# A helical minibinder for a DUF86 domain-containing protein

The binder covers a patch of helices and an intervening loop on a DUF86 domain-containing protein from Myxococcota. This surface mixes nonpolar side chains with charged ones, and the 83-residue minibinder meets it mainly through its third and fourth helices.

Target sequence: MVDREVFARRLARLEELLTSLRELASVERETFLADRALQAQAERWLHLAAECALDLASHLIADKGWQTPVTYREAFRTLEQRGVLPPDLAKKMEGWAGLRNVLVHMYLDVDHATIHEILRNDLDELEAFARAVAGAT

Starting binder sequence: SELEELKEELREIEERLSKIKSSEEAEELRRKLERLIERVKENGFGNDLVLILQQLEKAAKDADNPEFVEKARQVVRDWIADQ

A model of the two together, with the target as the first chain:
């Protein structure tokens, strides 16, 4: 059995990151685009939030004894196939896996207007994911 | 399918990026990338692809940075393989 305390700590961490990201989302677009410190913080916290989501998915798969996924995207597909995530949310979570890969490999020069749009428009996906995996435990 | 058409288009674009020899080729590729970014946004592909394409557009504008060009190409190939 996978350690429930580690899972709960990861979930709390994701929720803390979401709180911080929503504060950044409240920053006006032109202010965000003019401030490299805010941009760097957003990229860091988005990266960490995506990693928390990946870790939670992997943890739940291990707890249930399901086949270990080969890729991060496969982890979310497994949760869909097992009924933990609805199809539309699983597809959005695959996008978060892709975003994490972008932020790891292309840090420094991503388009910050797009980062700000992610902050404004996409954080509810991570929150829905957190609720879904919490409910599955 | 739209995803398979997109993958093929991306393979062509990343190969062309490594072979730019003139400012005319660079500008043609940049315009193609600009149109593709708009299509991807309109069709609801993820923001990871939008960010990747924006980096390819920058690489086309400044093709004299081979390390940056190759890194952008690799991220595209990884994205394709991960679908």
């Amino acid at each position: 059995m996978v350690d429930r305390e580690v899972f709960a700590r990861r979930l709390a961490r994701l929720e803390e990151l979401l709180t911080s990201l929503r504060e950044l989302a409240s920053v006006e677009r032109e202010t965000f685009l003019a401030d490299r410190a805010l941009q760097a913080q957003a990229e860091r916290w988005l990266h960490l939030a995506a990693e928390c989501a990946l870790d939670l998915a992997s943890h739940l798969i291990a707890d249930k004894g399901w086949q270990t996924p080969v890729t991060y995207r496969e982890a979310f597909r497994t949760l869909e196939q097992r009924g933990v995530l609805p199809p539309d949310l699983a597809k959005k979570m695959e996008g978060w896996a892709g975003l994490r890969n972008v932020l790891v490999h292309m840090y420094l020069d991503v388009d910050h207007a797009t980062i700000h749009e992610i902050l404004r428009n996409d954080l509810d996906e991570l929150e829905a994911f957190a609720r879904a995996v919490a409910g599955a435990t | 399918s739209e995803l398979e058409e997109l993958k093929e288009e991306l393979r062509e674009i990343e190969e062309r990026l490594s072979k730019i020899k003139s400012s005319e080729e660079a500008e043609e590729l940049r315009r193609k990338l600009e149109r593709l970014i708009e299509r991807v946004k309109e069709n609801g592909f993820g923001n990871d692809l939008v960010l990747i394409l924006q980096q390819l557009e920058k690489a086309a504008k400044d093709a004299d940075n081979p390390e940056f060009v190759e890194k952008a190409r690799q991220v595209v190939r990884d994205w394709i393989a991960d679908q």

Every structure and effect on binding described here is a computational prediction, not an experimental measurement. Each candidate is made from, and compared with, the reference: the best design so far, initially the starting binder.

## The polar contacts with target R73 and D109

The first candidate combines D48Y and Q55F in helix 3. Binder D48 forms a salt bridge with target R73 and rests against G98, while binder Q55 touches target M106 and D109, hydrogen-bonding to the latter's backbone. The pair is disfavored by the calculation. The tyrosine lies against target G98 and L99, and the phenylalanine keeps only M106. Losing the polar bonds may be responsible, but this candidate cannot separate the mutations.

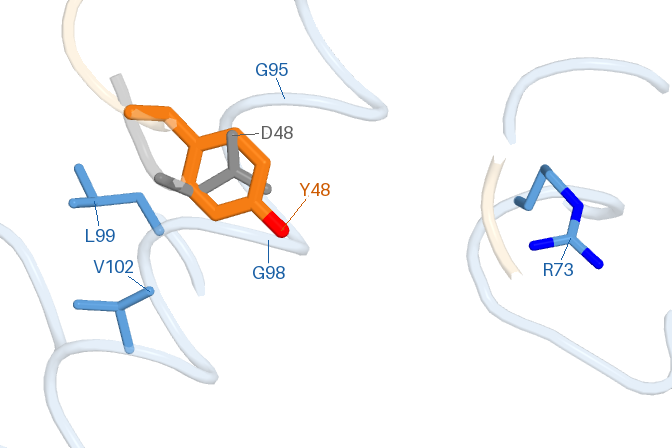
Binder D48Y near target R73, G98 and L99, with the old side chain gray, the new one orange and target residues blue. Each close-up shows one of several predicted models, with close polar atoms joined by dashes; a bond that most other predictions lack is treated as absent in the text.

K58P replaces a helix 3 lysine that hydrogen-bonds to the backbone of target D109. Predicted affinity falls. Proline makes no lasting contact with the target. It cannot donate a hydrogen bond and tends to distort helices, either of which could explain the loss.

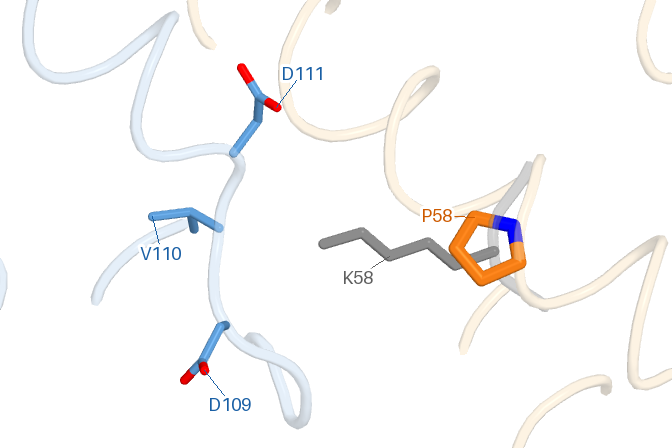
Binder K58P beside target D109, V110 and D111.

In helix 4, D82S shortens an aspartate that leans on target R73 and forms a salt bridge with it. The modelled interaction gets weaker. Serine only grazes the arginine, suggesting that the charge pairing is useful here.

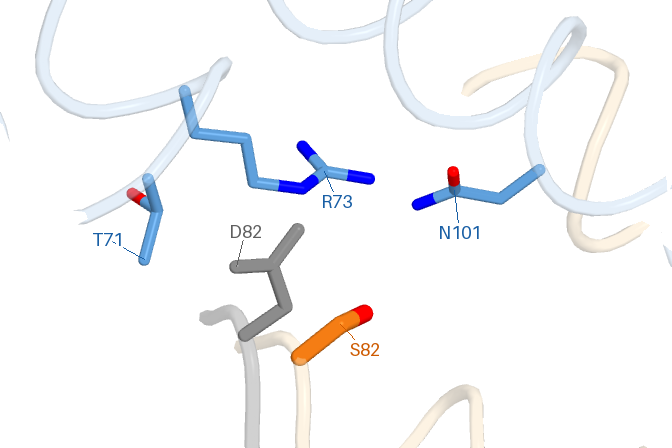
Binder D82S with target T71, R73 and N101.

D48Y now appears alone, again replacing the aspartate that meets target R73 and G98. It is computed to be strongly unfavorable. The tyrosine touches target G95, while binder L51 and I52 both lose target V102, as though the ring pries the surfaces apart. The earlier pair suffers less, so Q55F appears to soften the damage in that setting.

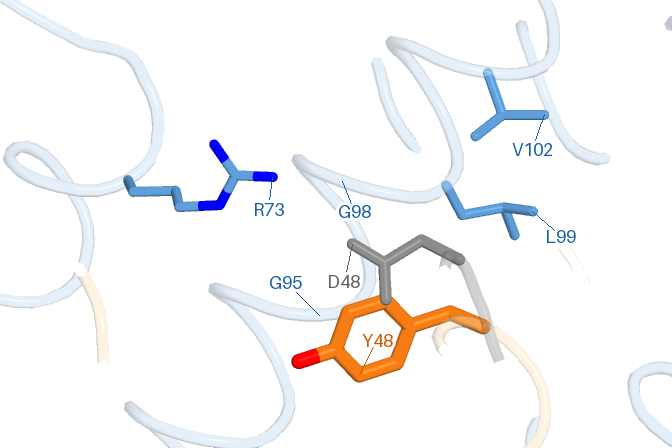
Binder D48Y with target R73, G95, G98 and V102.

## The middle of helix 3

L51S puts a small polar residue in place of a leucine that contacts target V102, D111 and T114. Predicted affinity falls sharply. The calculation finds no reliable placement for the binder, so new contacts cannot be assigned. The leucine probably supplies nonpolar bulk central to the interface.

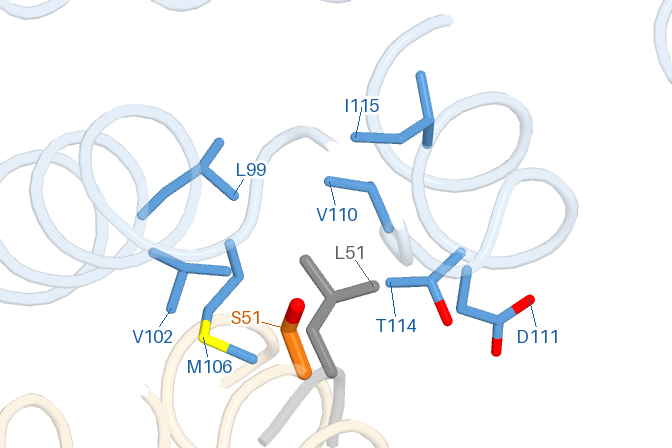
Binder L51S among target L99, V102, D111 and T114.

K58F substitutes an aromatic ring for the lysine bonded to the backbone of target D109. The predicted effect is strongly negative, and the binding arrangement becomes uncertain. Neither phenylalanine nor proline has a side-chain hydrogen-bond donor, which suggests that the lysine's bond to the loop matters. The starting binder is still the reference.

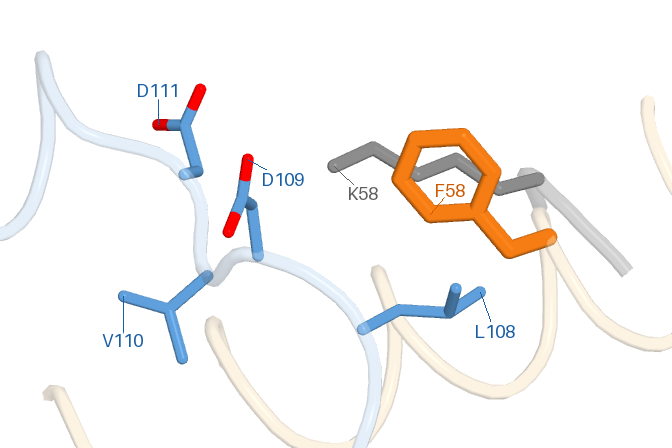
Binder K58F beside target L108, D109 and D111.

## The start of helix 3 and the face of helix 4

The next candidate joins N47V with V75F. Binder N47 touches target I118 and hydrogen-bonds to D122, while binder V75 meets target M106. The calculation favors the pair, which becomes the reference. The new valine contacts target W96, L99, I118 and D122, and the phenylalanine covers target V102 and H105. Binder K41 also gains a salt bridge with target E117. Broader nonpolar packing is a likely reason, though neither mutation can be credited alone.

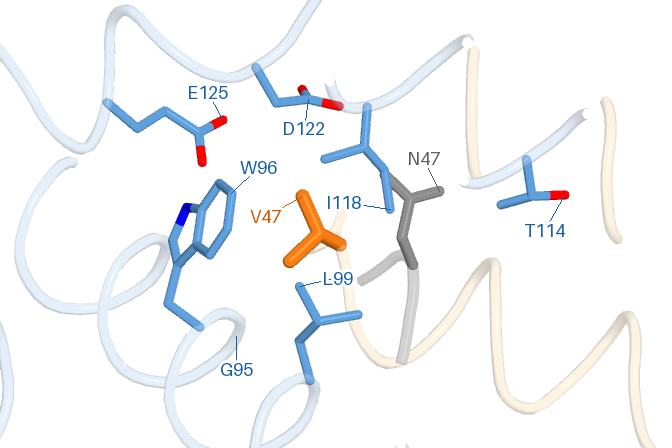
Binder N47V among target W96, L99, I118 and D122.

F68N alters a helix 4 residue that has no persistent target contact. Predicted affinity is essentially unchanged, and the reference stays. Asparagine also remains clear of the target, consistent with a peripheral position.

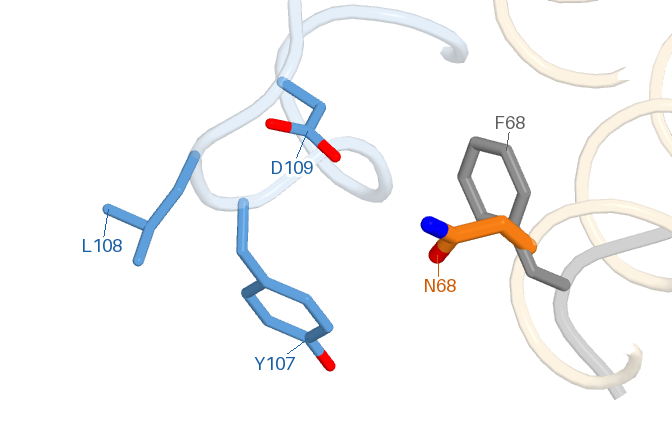
Binder F68N near target Y107, L108 and D109.

Q55M and F68I come together. In the reference, binder Q55 bonds to the backbone of target D109 and touches V110, while binder F68 is unengaged. The computed effect is neutral, and neither mutation is kept. Methionine settles against target M106, and isoleucine finds no regular partner. The new nonpolar contact may offset the lost hydrogen bond.

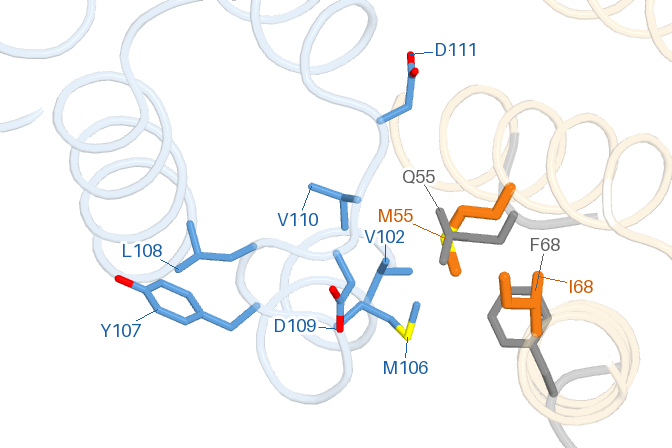
Binder Q55M and F68I with target M106, L108, D109 and V110.

V47K introduces a charge where valine meets target W96, L99, I118 and D122. The modelled interaction holds about level, so valine stays. Lysine retains those neighbors and adds salt bridges to target D122 and E125. Its hydrocarbon stem apparently substitutes for valine, while the cost of drawing charges out of water may cancel the gain from pairing them.

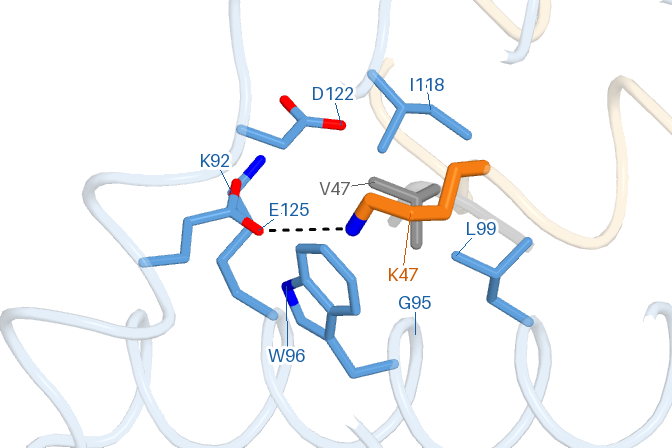
Binder V47K with target W96, I118, D122 and E125.

## The outer and inner faces of helix 3

E57I replaces a glutamate that makes no sustained contact with the target. Predicted affinity rises greatly, and this candidate becomes the reference. Isoleucine does not engage the target either. Elsewhere, the backbones of binder N43 and F45 gain hydrogen bonds to target K91 and K92, respectively, and F45 also rests against K91. The mutation may shift or stabilize the binder's fold, but local contacts do not explain the result.

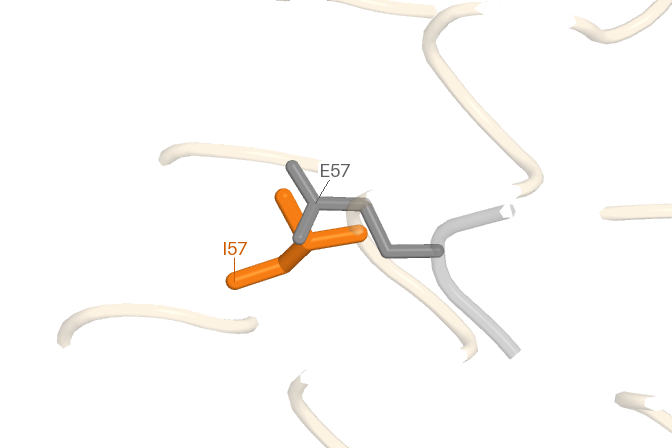
Binder E57I, with no target residue close enough to be drawn.

D48L changes an aspartate that now lies against target G95, G98 and L99, without its earlier salt bridge. The calculation strongly disfavors it and yields no dependable bound structure. Together with the tyrosine result, this suggests that the close approach to the target's glycines suits a compact polar residue better than a larger, more hydrophobic one.

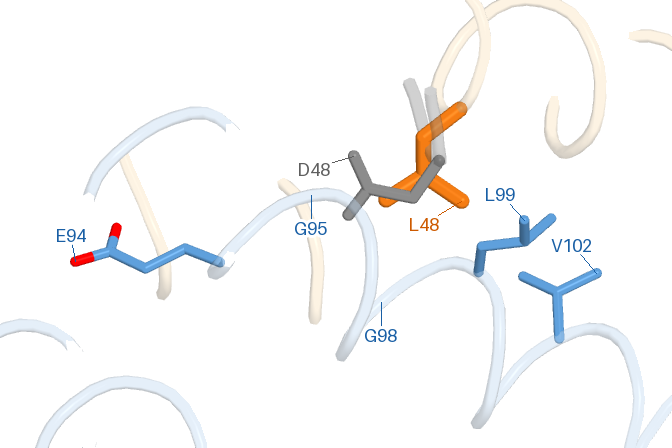
Binder D48L facing target G95, G98 and L99.

Q55D is paired with D82L in helix 4. Binder Q55 now touches target M106, V110 and D111 and bonds to the backbones of D109 and D111, while binder D82 rests on target R73. The predicted effect is large and negative. The new aspartate keeps only target M106, while the leucine still meets R73 and bonds through its backbone to target R77. Placing an acid beside an acidic loop is a plausible cause, although D82L may contribute.

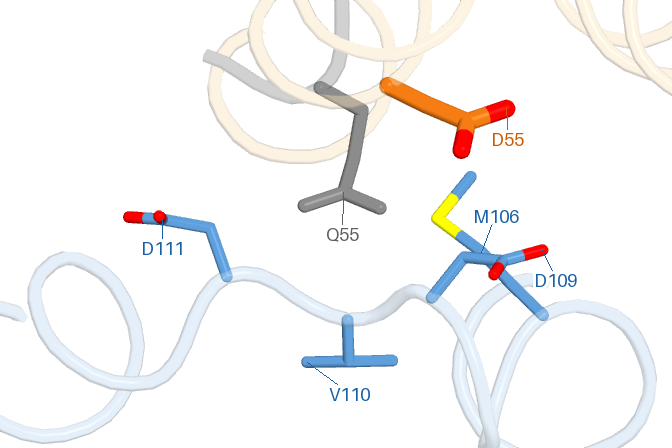
Binder Q55D beside target M106, D109, V110 and D111.

L51A trims the leucine lying against target V102 and T114. The modelled interaction weakens. Alanine scarcely reaches target L99, V102 and T114. As with serine, the side chain seems too short to fill this nonpolar site.

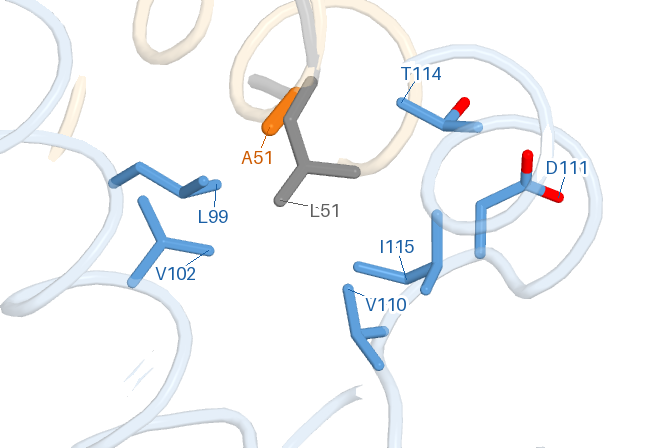
Binder L51A among target L99, V102 and T114.

## Around target K91 and T114

G46Q, in the loop before helix 3, accompanies V50S within the helix. The glycine brushes target K92 and G95, and the valine lightly touches target T114. The combination is computed to be unfavorable. Glutamine contacts target K91 and G95 and bonds to the K91 backbone, while serine skims target T114 and I118. However, binder N43 and F45 lose target K91, and binder Q55 loses its bond to target D109. The new contacts may displace more useful ones, with each mutation's share unresolved.

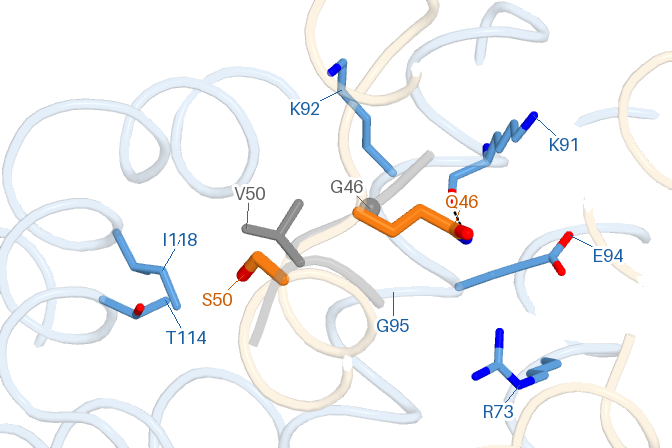
Binder G46Q and V50S with target K91, G95, T114 and I118.

V47W enlarges the residue seated among target W96, L99, I118 and D122. Predicted affinity falls. Tryptophan lies against target T114, E117 and I118 and hydrogen-bonds to D122, but leaves W96 and L99. The binder's nearby contacts with target K91 and K92 are also lost. The rigid ring is probably too broad for a site that accepts valine or flexible lysine.

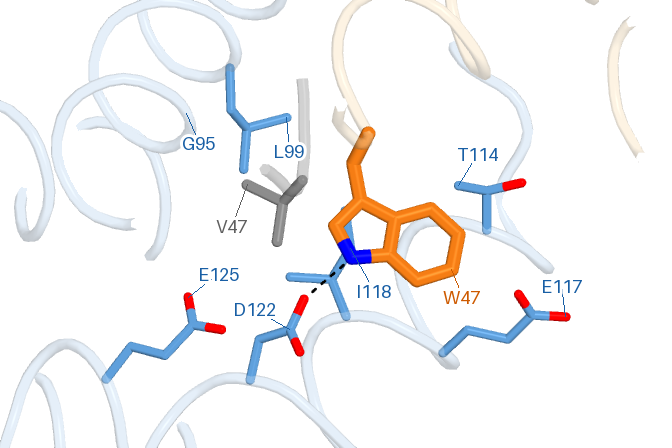
Binder V47W with target L99, T114, E117, I118 and D122.

Q54A shortens a helix 3 glutamine that touches target D111 and T114. The mutation is computed to be favorable and is carried forward. Alanine keeps both neighbors, binder L51 gains target I115, and binder F68 reaches target M106. The backbone of binder G44 also bonds to target K92, although binder N43 loses its bond to target K91. A small, helix-favoring residue may let the surfaces settle closer together.

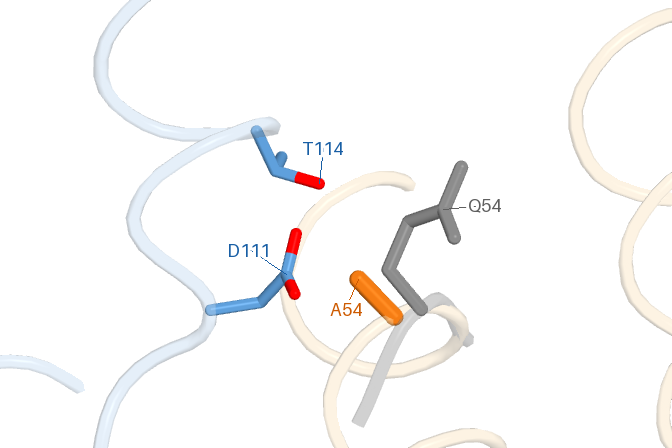
Binder Q54A beside target D111 and T114.

## The whole interface

The best design carries N47V, Q54A, E57I and V75F. Its predicted affinity is far above that of the starting binder, and its interface is modelled with confidence.

Final binder sequence: SELEELKEELREIEERLSKIKSSEEAEELRRKLERLIERVKENGFGVDLVLILAQLIKAAKDADNPEFVEKARQFVRDWIADQ

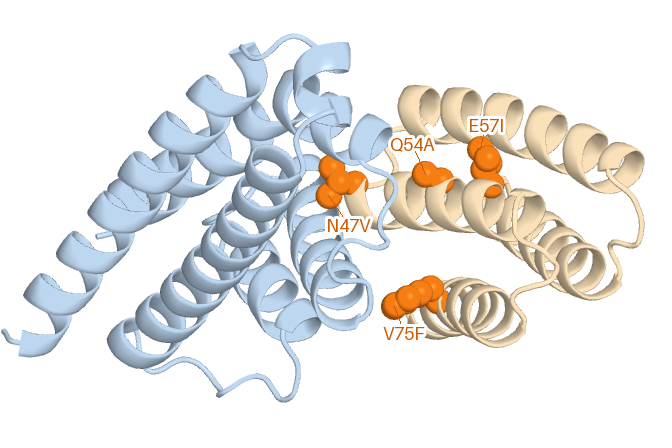
The final complex, with the target pale blue, the binder pale orange and the side chains that differ from the start as orange spheres.

Against this target, the predictions favor a helix with a closely fitted nonpolar center. Binder position 51 calls for leucine-like bulk against target L99, V102, V110, T114 and I115. Position 47 suits a side chain that reaches target W96 and L99, as valine and lysine do, and position 54 does better with alanine than glutamine. Binder F75, introduced together with V47, extends the packing across target V102, H105 and M106. Isoleucine is strongly favored at binder position 57, apparently through an indirect effect.

Around that center, the predictions favor keeping binder D48 against the target's glycines, K58 bonded to the backbone of target D109, and D82 beside target R73. Binder position 55 accommodates glutamine or methionine, and position 68 appears tolerant where tested. The changes to avoid are small residues at binder position 51, larger hydrophobic residues at 48, tryptophan at 47, proline or phenylalanine at 58 and, less certainly, an acid at 55.